User: Which surface of this Paracoccaceae acyl-CoA thioesterase does the minibinder cover?
Target: MTRKCRHGTKARKPPMTDSTRMELLRGVIHPWHHDHFGHMNVRHYAPFFDDACYHLWAALGIAYESMMAEHGVHCVTAQASTGFVKELVAGDLIVIDGAVTRVGGKSASFHLRMLHAETGALHATCDVVEVFFDPKTRKAAAMPDAVRAVLEARSITEDTP
Starting design: GALVYWTVNLDDDFLYAAEVFVRSDRPITLAEARAVSDRAVARIKKVFAENGPFESLADVERILAPVVREISEADRGDGIYVDVSFSEVQ

Predicted structure:
Amino acid sequence: MTRKCRHGTKARKPPMTDSTRMELLRGVIHPWHHDHFGHMNVRHYAPFFDDACYHLWAALGIAYESMMAEHGVHCVTAQASTGFVKELVAGDLIVIDGAVTRVGGKSASFHLRMLHAETGALHATCDVVEVFFDPKTRKAAAMPDAVRAVLEARSITEDTP
Amino acid sequence: GALVYWTVNLDDDFLYAAEVFVRSDRPITLAEARAVSDRAVARIKKVFAENGPFESLADVERILAPVVREISEADRGDGIYVDVSFSEVQ
């Protein structure tokens, strides 16, 4: 990765610095996502939001594998609440963005939005709680201080639609 | 149509989870649907915590059946339907 090359290449996209939203992933809705009513089956939203959570941690500079190697804890989704606003069909292009909305002692909360990539229309939301735990005891564990610092620097104060 | 879908682990051991699904046959806002699901999840977690620990999924289903029935009936007269199911977390 080179920081200084300007020979017609675009500048690297900066991380989201306004602390409200980070673009996490883009996707395409395919016919195999449909239910028998011709719309995206509700079961297929979760995999997109799950993938988005991986990208959220990476955008914060933290990979899931680094948590175990560097801090001896695992991070898992303890709950996810998906809200459905507008139906998706095959051929639709989506983008998911996200924000950190709460930083607790052993958990963090994210608000994710699934948007139509071309129109910006909101199609779905997901509110996620991620919990740190010790895999040897399978009990909730304290959030590492370095992780807390990154999350608190990026946290927003209010929920958004 | 479908308005809210929750998946939630019920205990710190991550042995059991609930799925909560809110639907409506009338237009309601996402905020209204979320308020319904939040109440349902809070009720389930409270009853789970008060009656645990559990030894099997069948015990979870049996012991929580009354609160699931309460939840499923609470908003039905207003055209809002809440479905709850339980699973063992792998």

Model: Mainly the exposed edge of a target strand, from V76 to F84. The binder's first strand pairs with it through backbone hydrogen bonds, flanked by a binder loop and helix. All structures and binding changes here are computed predictions, not experimental observations.

User: What does Y5→L do?

Model: It is predicted to be harmless. Like tyrosine, leucine keeps a backbone hydrogen bond to target T82 and rests against F84, so the ring seems dispensable. The starting design stays.

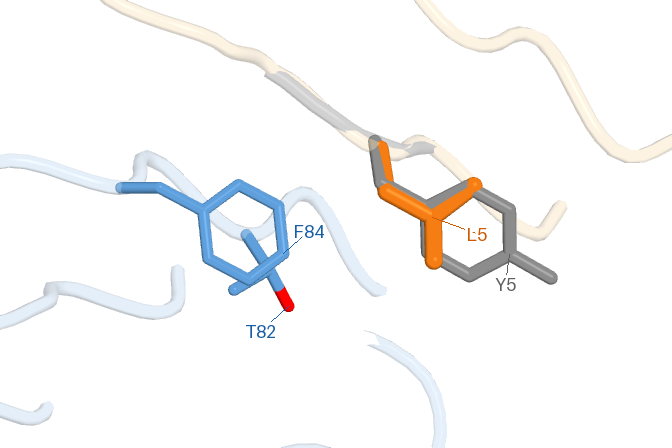
Y5→L beside target T82 and F84, with the old side chain gray, the new one orange and target residues blue. In every panel, a dashed line is a polar contact in that particular model; a bond that most other predictions lack is treated as absent in the text.

User: And L15→G + L30→M?

Model: Predicted affinity decreases. The binder's loop loses a faint contact with target R138, while methionine meets G83 as leucine did. Glycine may loosen the loop, but either substitution could be responsible.

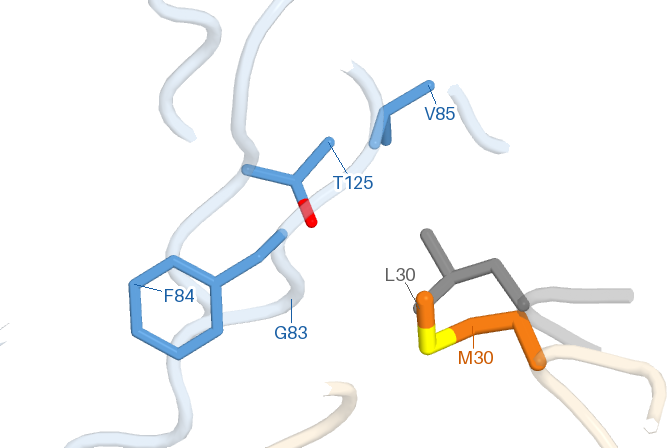
L30→M near target G83, F84 and V85.

User: What about N9→G?

Model: This design is predicted to bind worse. Asparagine's side chain hydrogen-bonds to the backbone of target T77 and A78, whereas glycine keeps only the strand pairing with A78. Binder D13 also loses its bond to R138. Fewer contacts and a more flexible strand probably both matter.

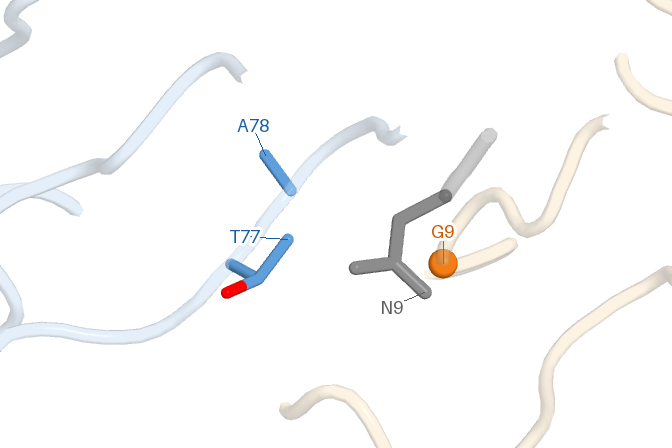
N9→G beside target T77 and A78.

User: How does Y5→F + R34→E fare?

Model: The pair is predicted to be harmful. Phenylalanine preserves the contacts with target T82 and F84, but on the binder's helix, a salt bridge to target D127 gives way to two neighboring negative charges. Repulsion is the likely cause, though it is not tested alone.

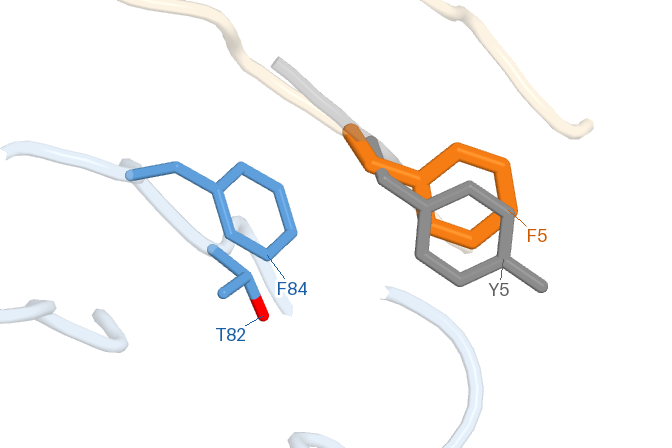
Y5→F beside target T82 and F84.

User: What happens with W6→H?

Model: Predicted affinity increases greatly, making this the best design so far. Tryptophan lies against target Q79 and S81 and hydrogen-bonds to S81; histidine bonds to Q79 while still touching S81. Binder K45 loses its bond to Q79, but R34 gains bonds to the side chain and backbone of S81. The smaller ring may give R34 better access to this polar patch.

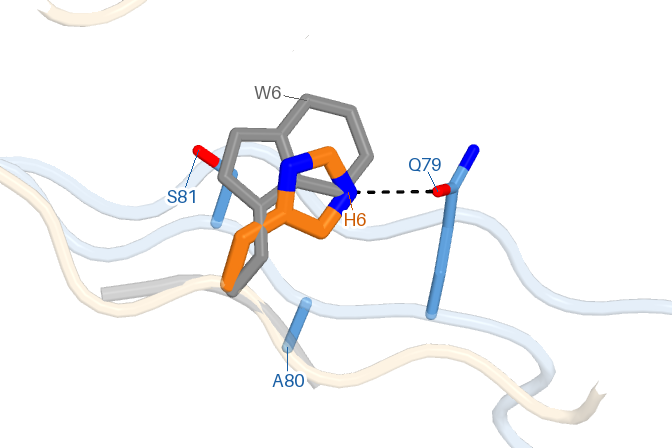
W6→H beside target Q79, A80 and S81.

User: And A2→V + H6→W?

Model: It is predicted to bind worse than the best design so far. Valine touches target F84 as alanine did. Tryptophan restores its old contacts and those of binder N9 and K45, but R34 loses the S81 backbone. This fits a preference for histidine over tryptophan, although valine may contribute.

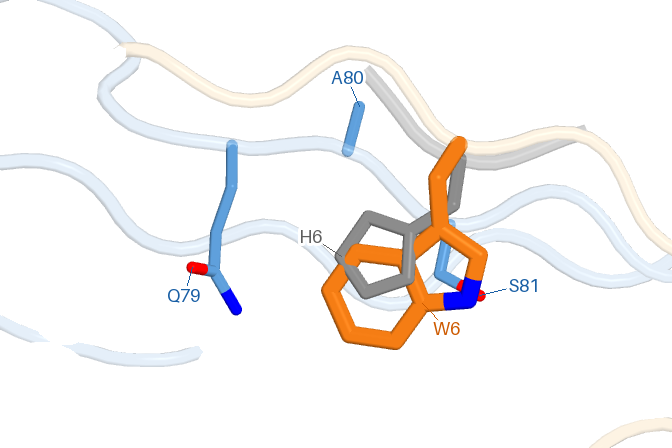
H6→W beside target Q79, A80 and S81.

User: What about H6→Y + N9→F?

Model: Predicted affinity is about the same, so neither is kept. Tyrosine retains the hydrogen bond to target Q79. Phenylalanine trades asparagine's bond to T77 for packing against T77 and A78, which may compensate.

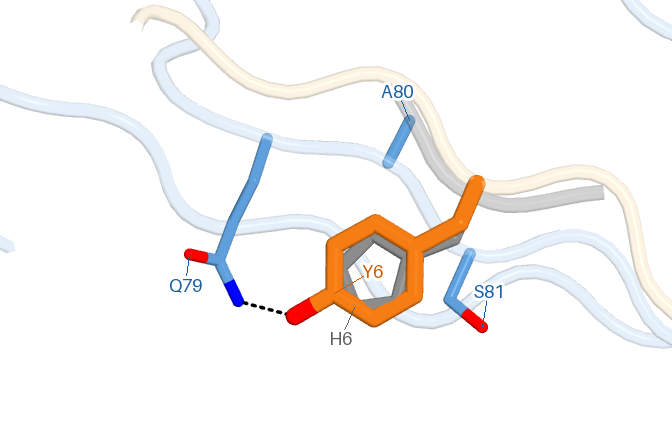
H6→Y beside target Q79, A80 and S81.

User: And Y5→L + N9→Y?

Model: Together they are predicted to be helpful, and both carry forward. Leucine preserves the contacts with target T82 and F84, while the new tyrosine lies across T77 and A78 instead of bonding to T77. Y5→L alone was neutral in the starting design, which suggests a role for Y9 without proving it.

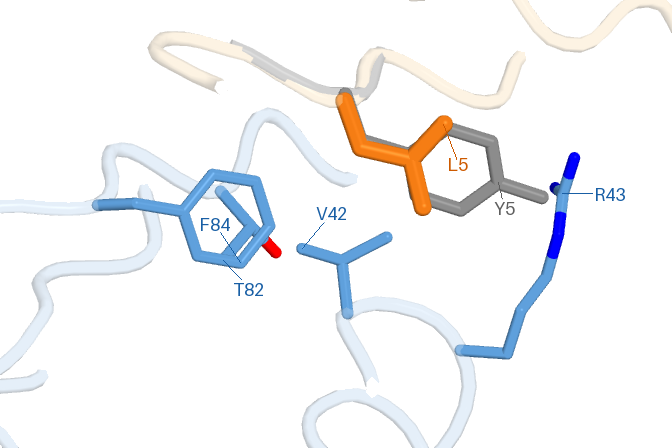
Y5→L near target V42, T82 and F84.

User: What does V4→I do?

Model: Predicted binding hardly changes, and valine stays. Both residues only graze target S81, T82 and F84, with isoleucine also brushing G83, so the extra carbon seems to find little to hold.

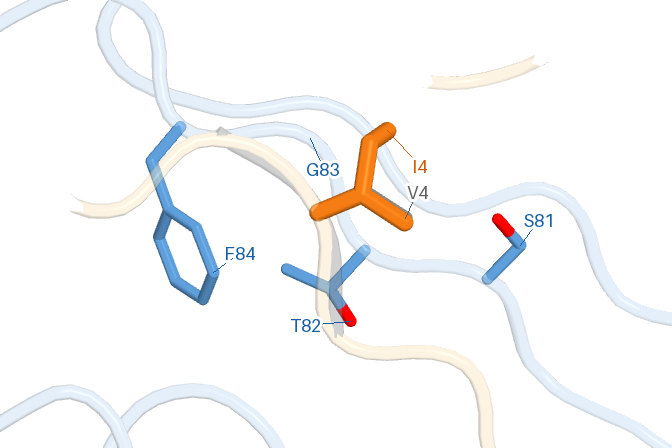
V4→I near target S81, T82, G83 and F84.

User: How about L5→F + H6→Q?

Model: Predicted affinity decreases. Phenylalanine keeps the contacts with target T82 and F84, and glutamine still bonds to Q79, but binder R34 loses its bond to the S81 backbone. That loss also accompanied tryptophan's return and may matter, though neither substitution is isolated.

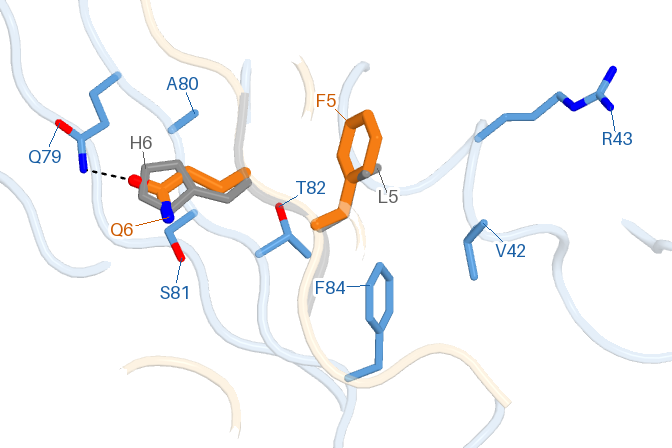
L5→F + H6→Q near target Q79, S81, T82 and F84.

User: And D13→E?

Model: It is predicted to be harmless, but is not adopted. Aspartate forms a salt bridge with target K139 and a backbone bond to R138; the longer glutamate merely skims R138. Those loop contacts apparently contribute little.

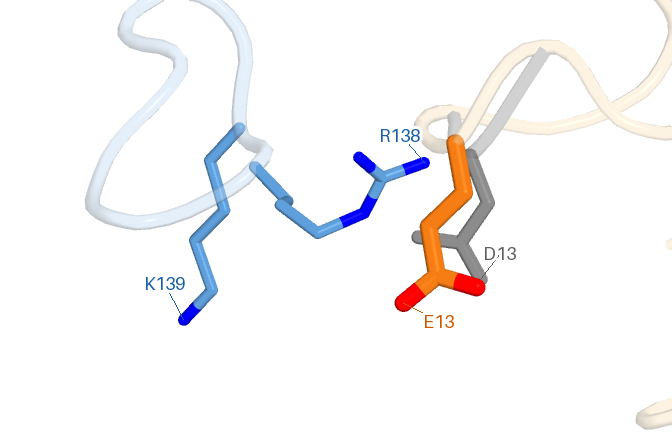
D13→E near target R138 and K139.

User: What comes of V4→I + V8→R?

Model: This design is predicted to bind better and becomes the best design so far. The binder's strand slips by one residue along the target. I4, H6 and R8 now make the backbone bonds to target F84, T82 and A80, previously made by L3, L5 and T7. Binder L3 also reaches target V42, and H6 settles against F84.

Neighboring side chains point to opposite faces of a strand, so this shift in register changes their surroundings. Since V4→I alone did little, arginine or the combination probably drives it.

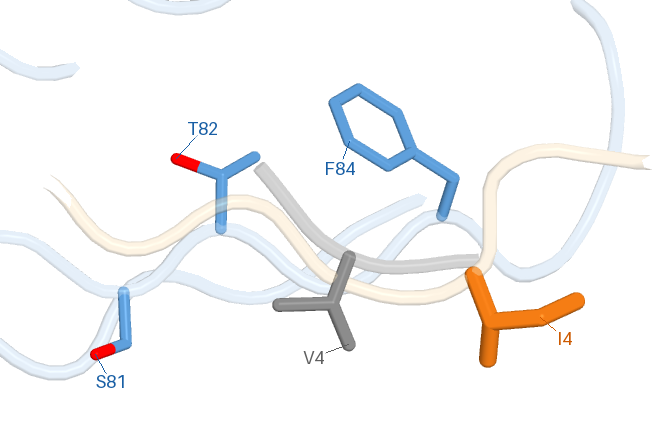
V4→I near target S81, T82 and F84.

User: What about L30→I?

Model: Predicted affinity holds steady, and leucine stays. Both side chains sit against target G83 and V85, so either hydrophobic shape seems to fit. Added contacts from binder L5 and R34 bring no clear benefit.

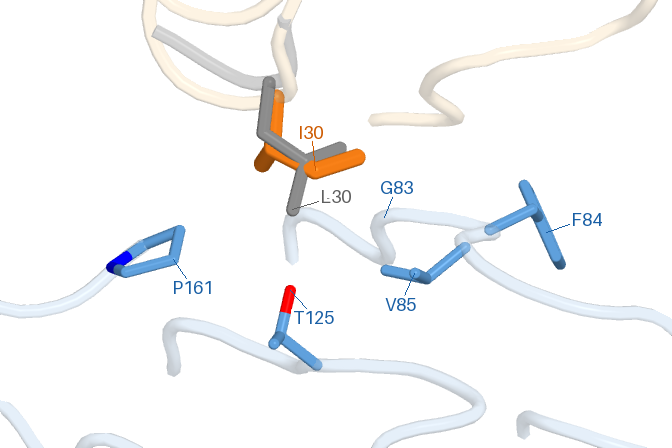
L30→I near target G83, F84 and V85.

User: And I4→Q + R8→K?

Model: The pair is predicted to be harmless and is not kept. The backbone bonds to target F84 and A80 both persist. These positions seem to bind mainly through the backbone, and the new register needs neither isoleucine nor arginine specifically.

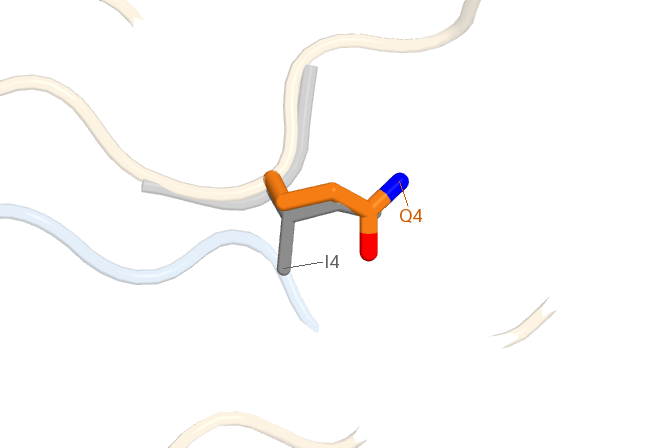
I4→Q, with no target residue close enough to be drawn.

User: How does L5→Y + D13→G fare?

Model: It is predicted to bind far worse, and no reliable bound arrangement emerges. Beforehand, L5 touches target S81 and D13 pairs with K139. Tyrosine suited the old register but might crowd the new one, or glycine might destabilize the loop; there are no dependable contacts to settle this.

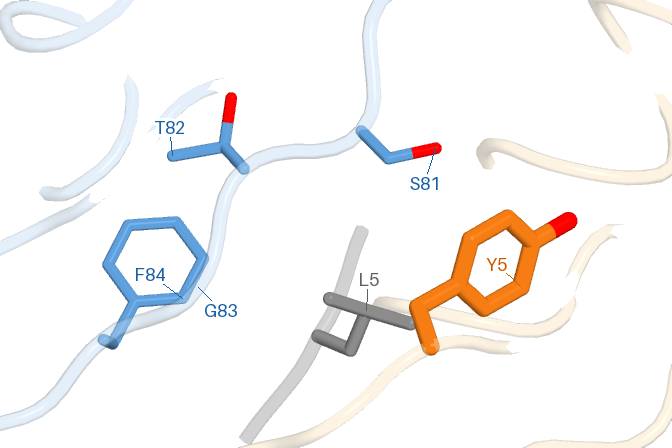
L5→Y overlaid on the earlier design's pose, near target S81, T82, G83 and F84.

User: What about L3→E + T7→E?

Model: Predicted affinity decreases. E3 still touches target V42 but loses leucine's contact with F84. E7 keeps threonine's contacts and adds a hydrogen bond to Q79, while binder L30 loses V85. A charge beside hydrophobic V42 and F84 is a plausible cost, though either glutamate could contribute.

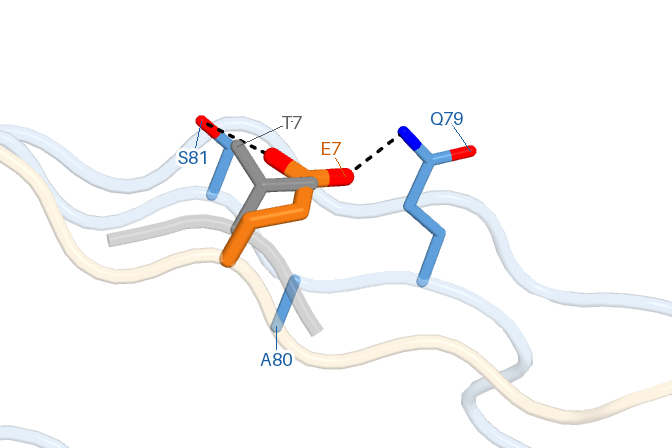
T7→E beside target Q79, A80 and S81.

User: And Y9→Q + L10→Y?

Model: Predicted binding is essentially unchanged, so neither carries forward. Y9 now rests on target Q79, and glutamine adds hydrogen bonds to Q79 and the A78 backbone. Y10 keeps leucine's pairing with A78 and also covers T77. Binder F14 gains packing but loses its bond to R138, so the changes may cancel.

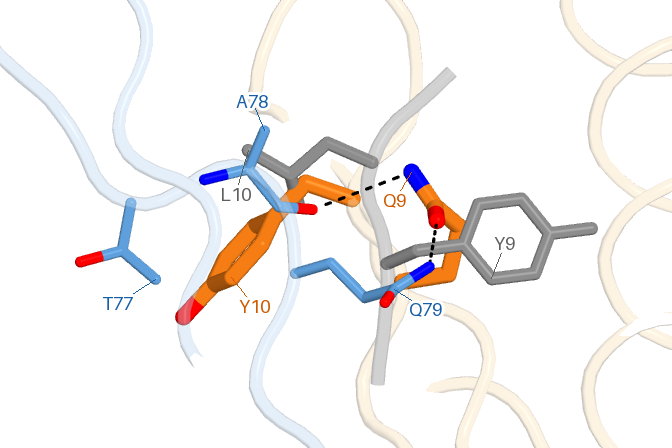
Y9→Q + L10→Y beside target T77, A78 and Q79.

User: What does D13→Q + F14→M do?

Model: It is predicted to be harmless, and is not retained. Glutamine gives up the salt bridge to target K139 and takes over the backbone bond to R138. Methionine covers V76 and F133 as phenylalanine did, and adds V131, suggesting that this hydrophobic patch does not require a ring.

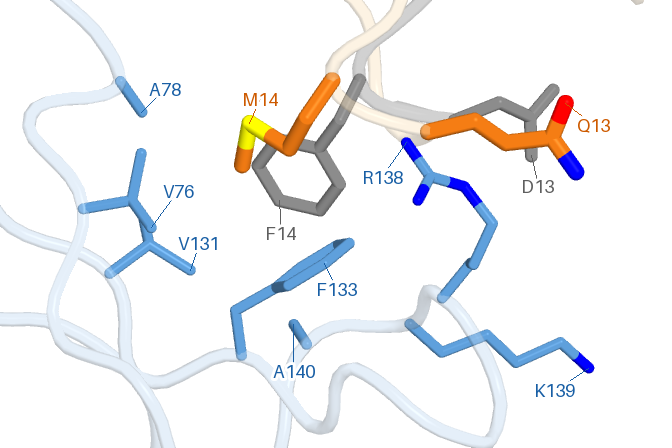
D13→Q + F14→M near target V76, V131, F133, R138 and K139.

User: Which design is best overall?

Model: The one carrying V4→I + Y5→L + W6→H + V8→R + N9→Y. It is predicted to bind far better than the start, with a confidently modelled interface.
Final design: GALILHTRYLDDDFLYAAEVFVRSDRPITLAEARAVSDRAVARIKKVFAENGPFESLADVERILAPVVREISEADRGDGIYVDVSFSEVQ

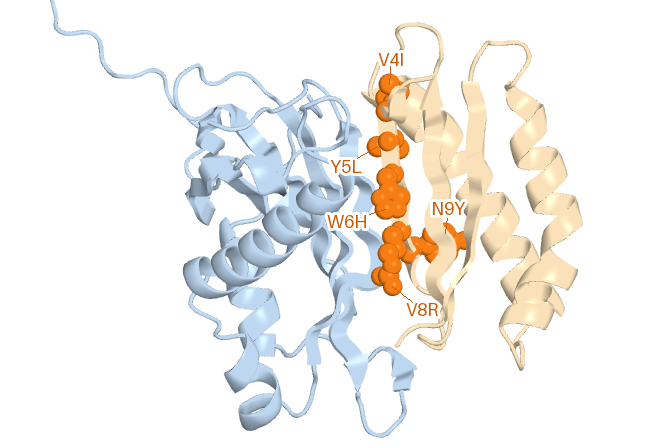
The final complex, with the target pale blue, the binder pale orange and side chains that differ from the start as orange spheres.

User: So what does this target want from a binder?

Model: The predictions favor a strand whose positions 4, 6, 8 and 10 pair with the backbone of target F84, T82, A80 and A78. Positions 4, 8 and 10 tolerate some side-chain variety. Histidine at 6 gives a large predicted gain over tryptophan, though that comparison comes from the earlier register.

Around the strand, they favor hydrophobic side chains at binder position 3 against target V42 and F84, at 14 against V76 and F133, and at 30 against G83 and V85. Binder T7 and R34 supply hydrogen bonds to target S81, and R34 complements the negative charge of D127. The salt bridge to K139 appears optional.

They disfavor glycine at binder position 9 in the original register. Glycine at 13 or 15, glutamate at 3, 7 or 34, and tyrosine at 5 after the shift also look risky, although each appears only alongside another substitution.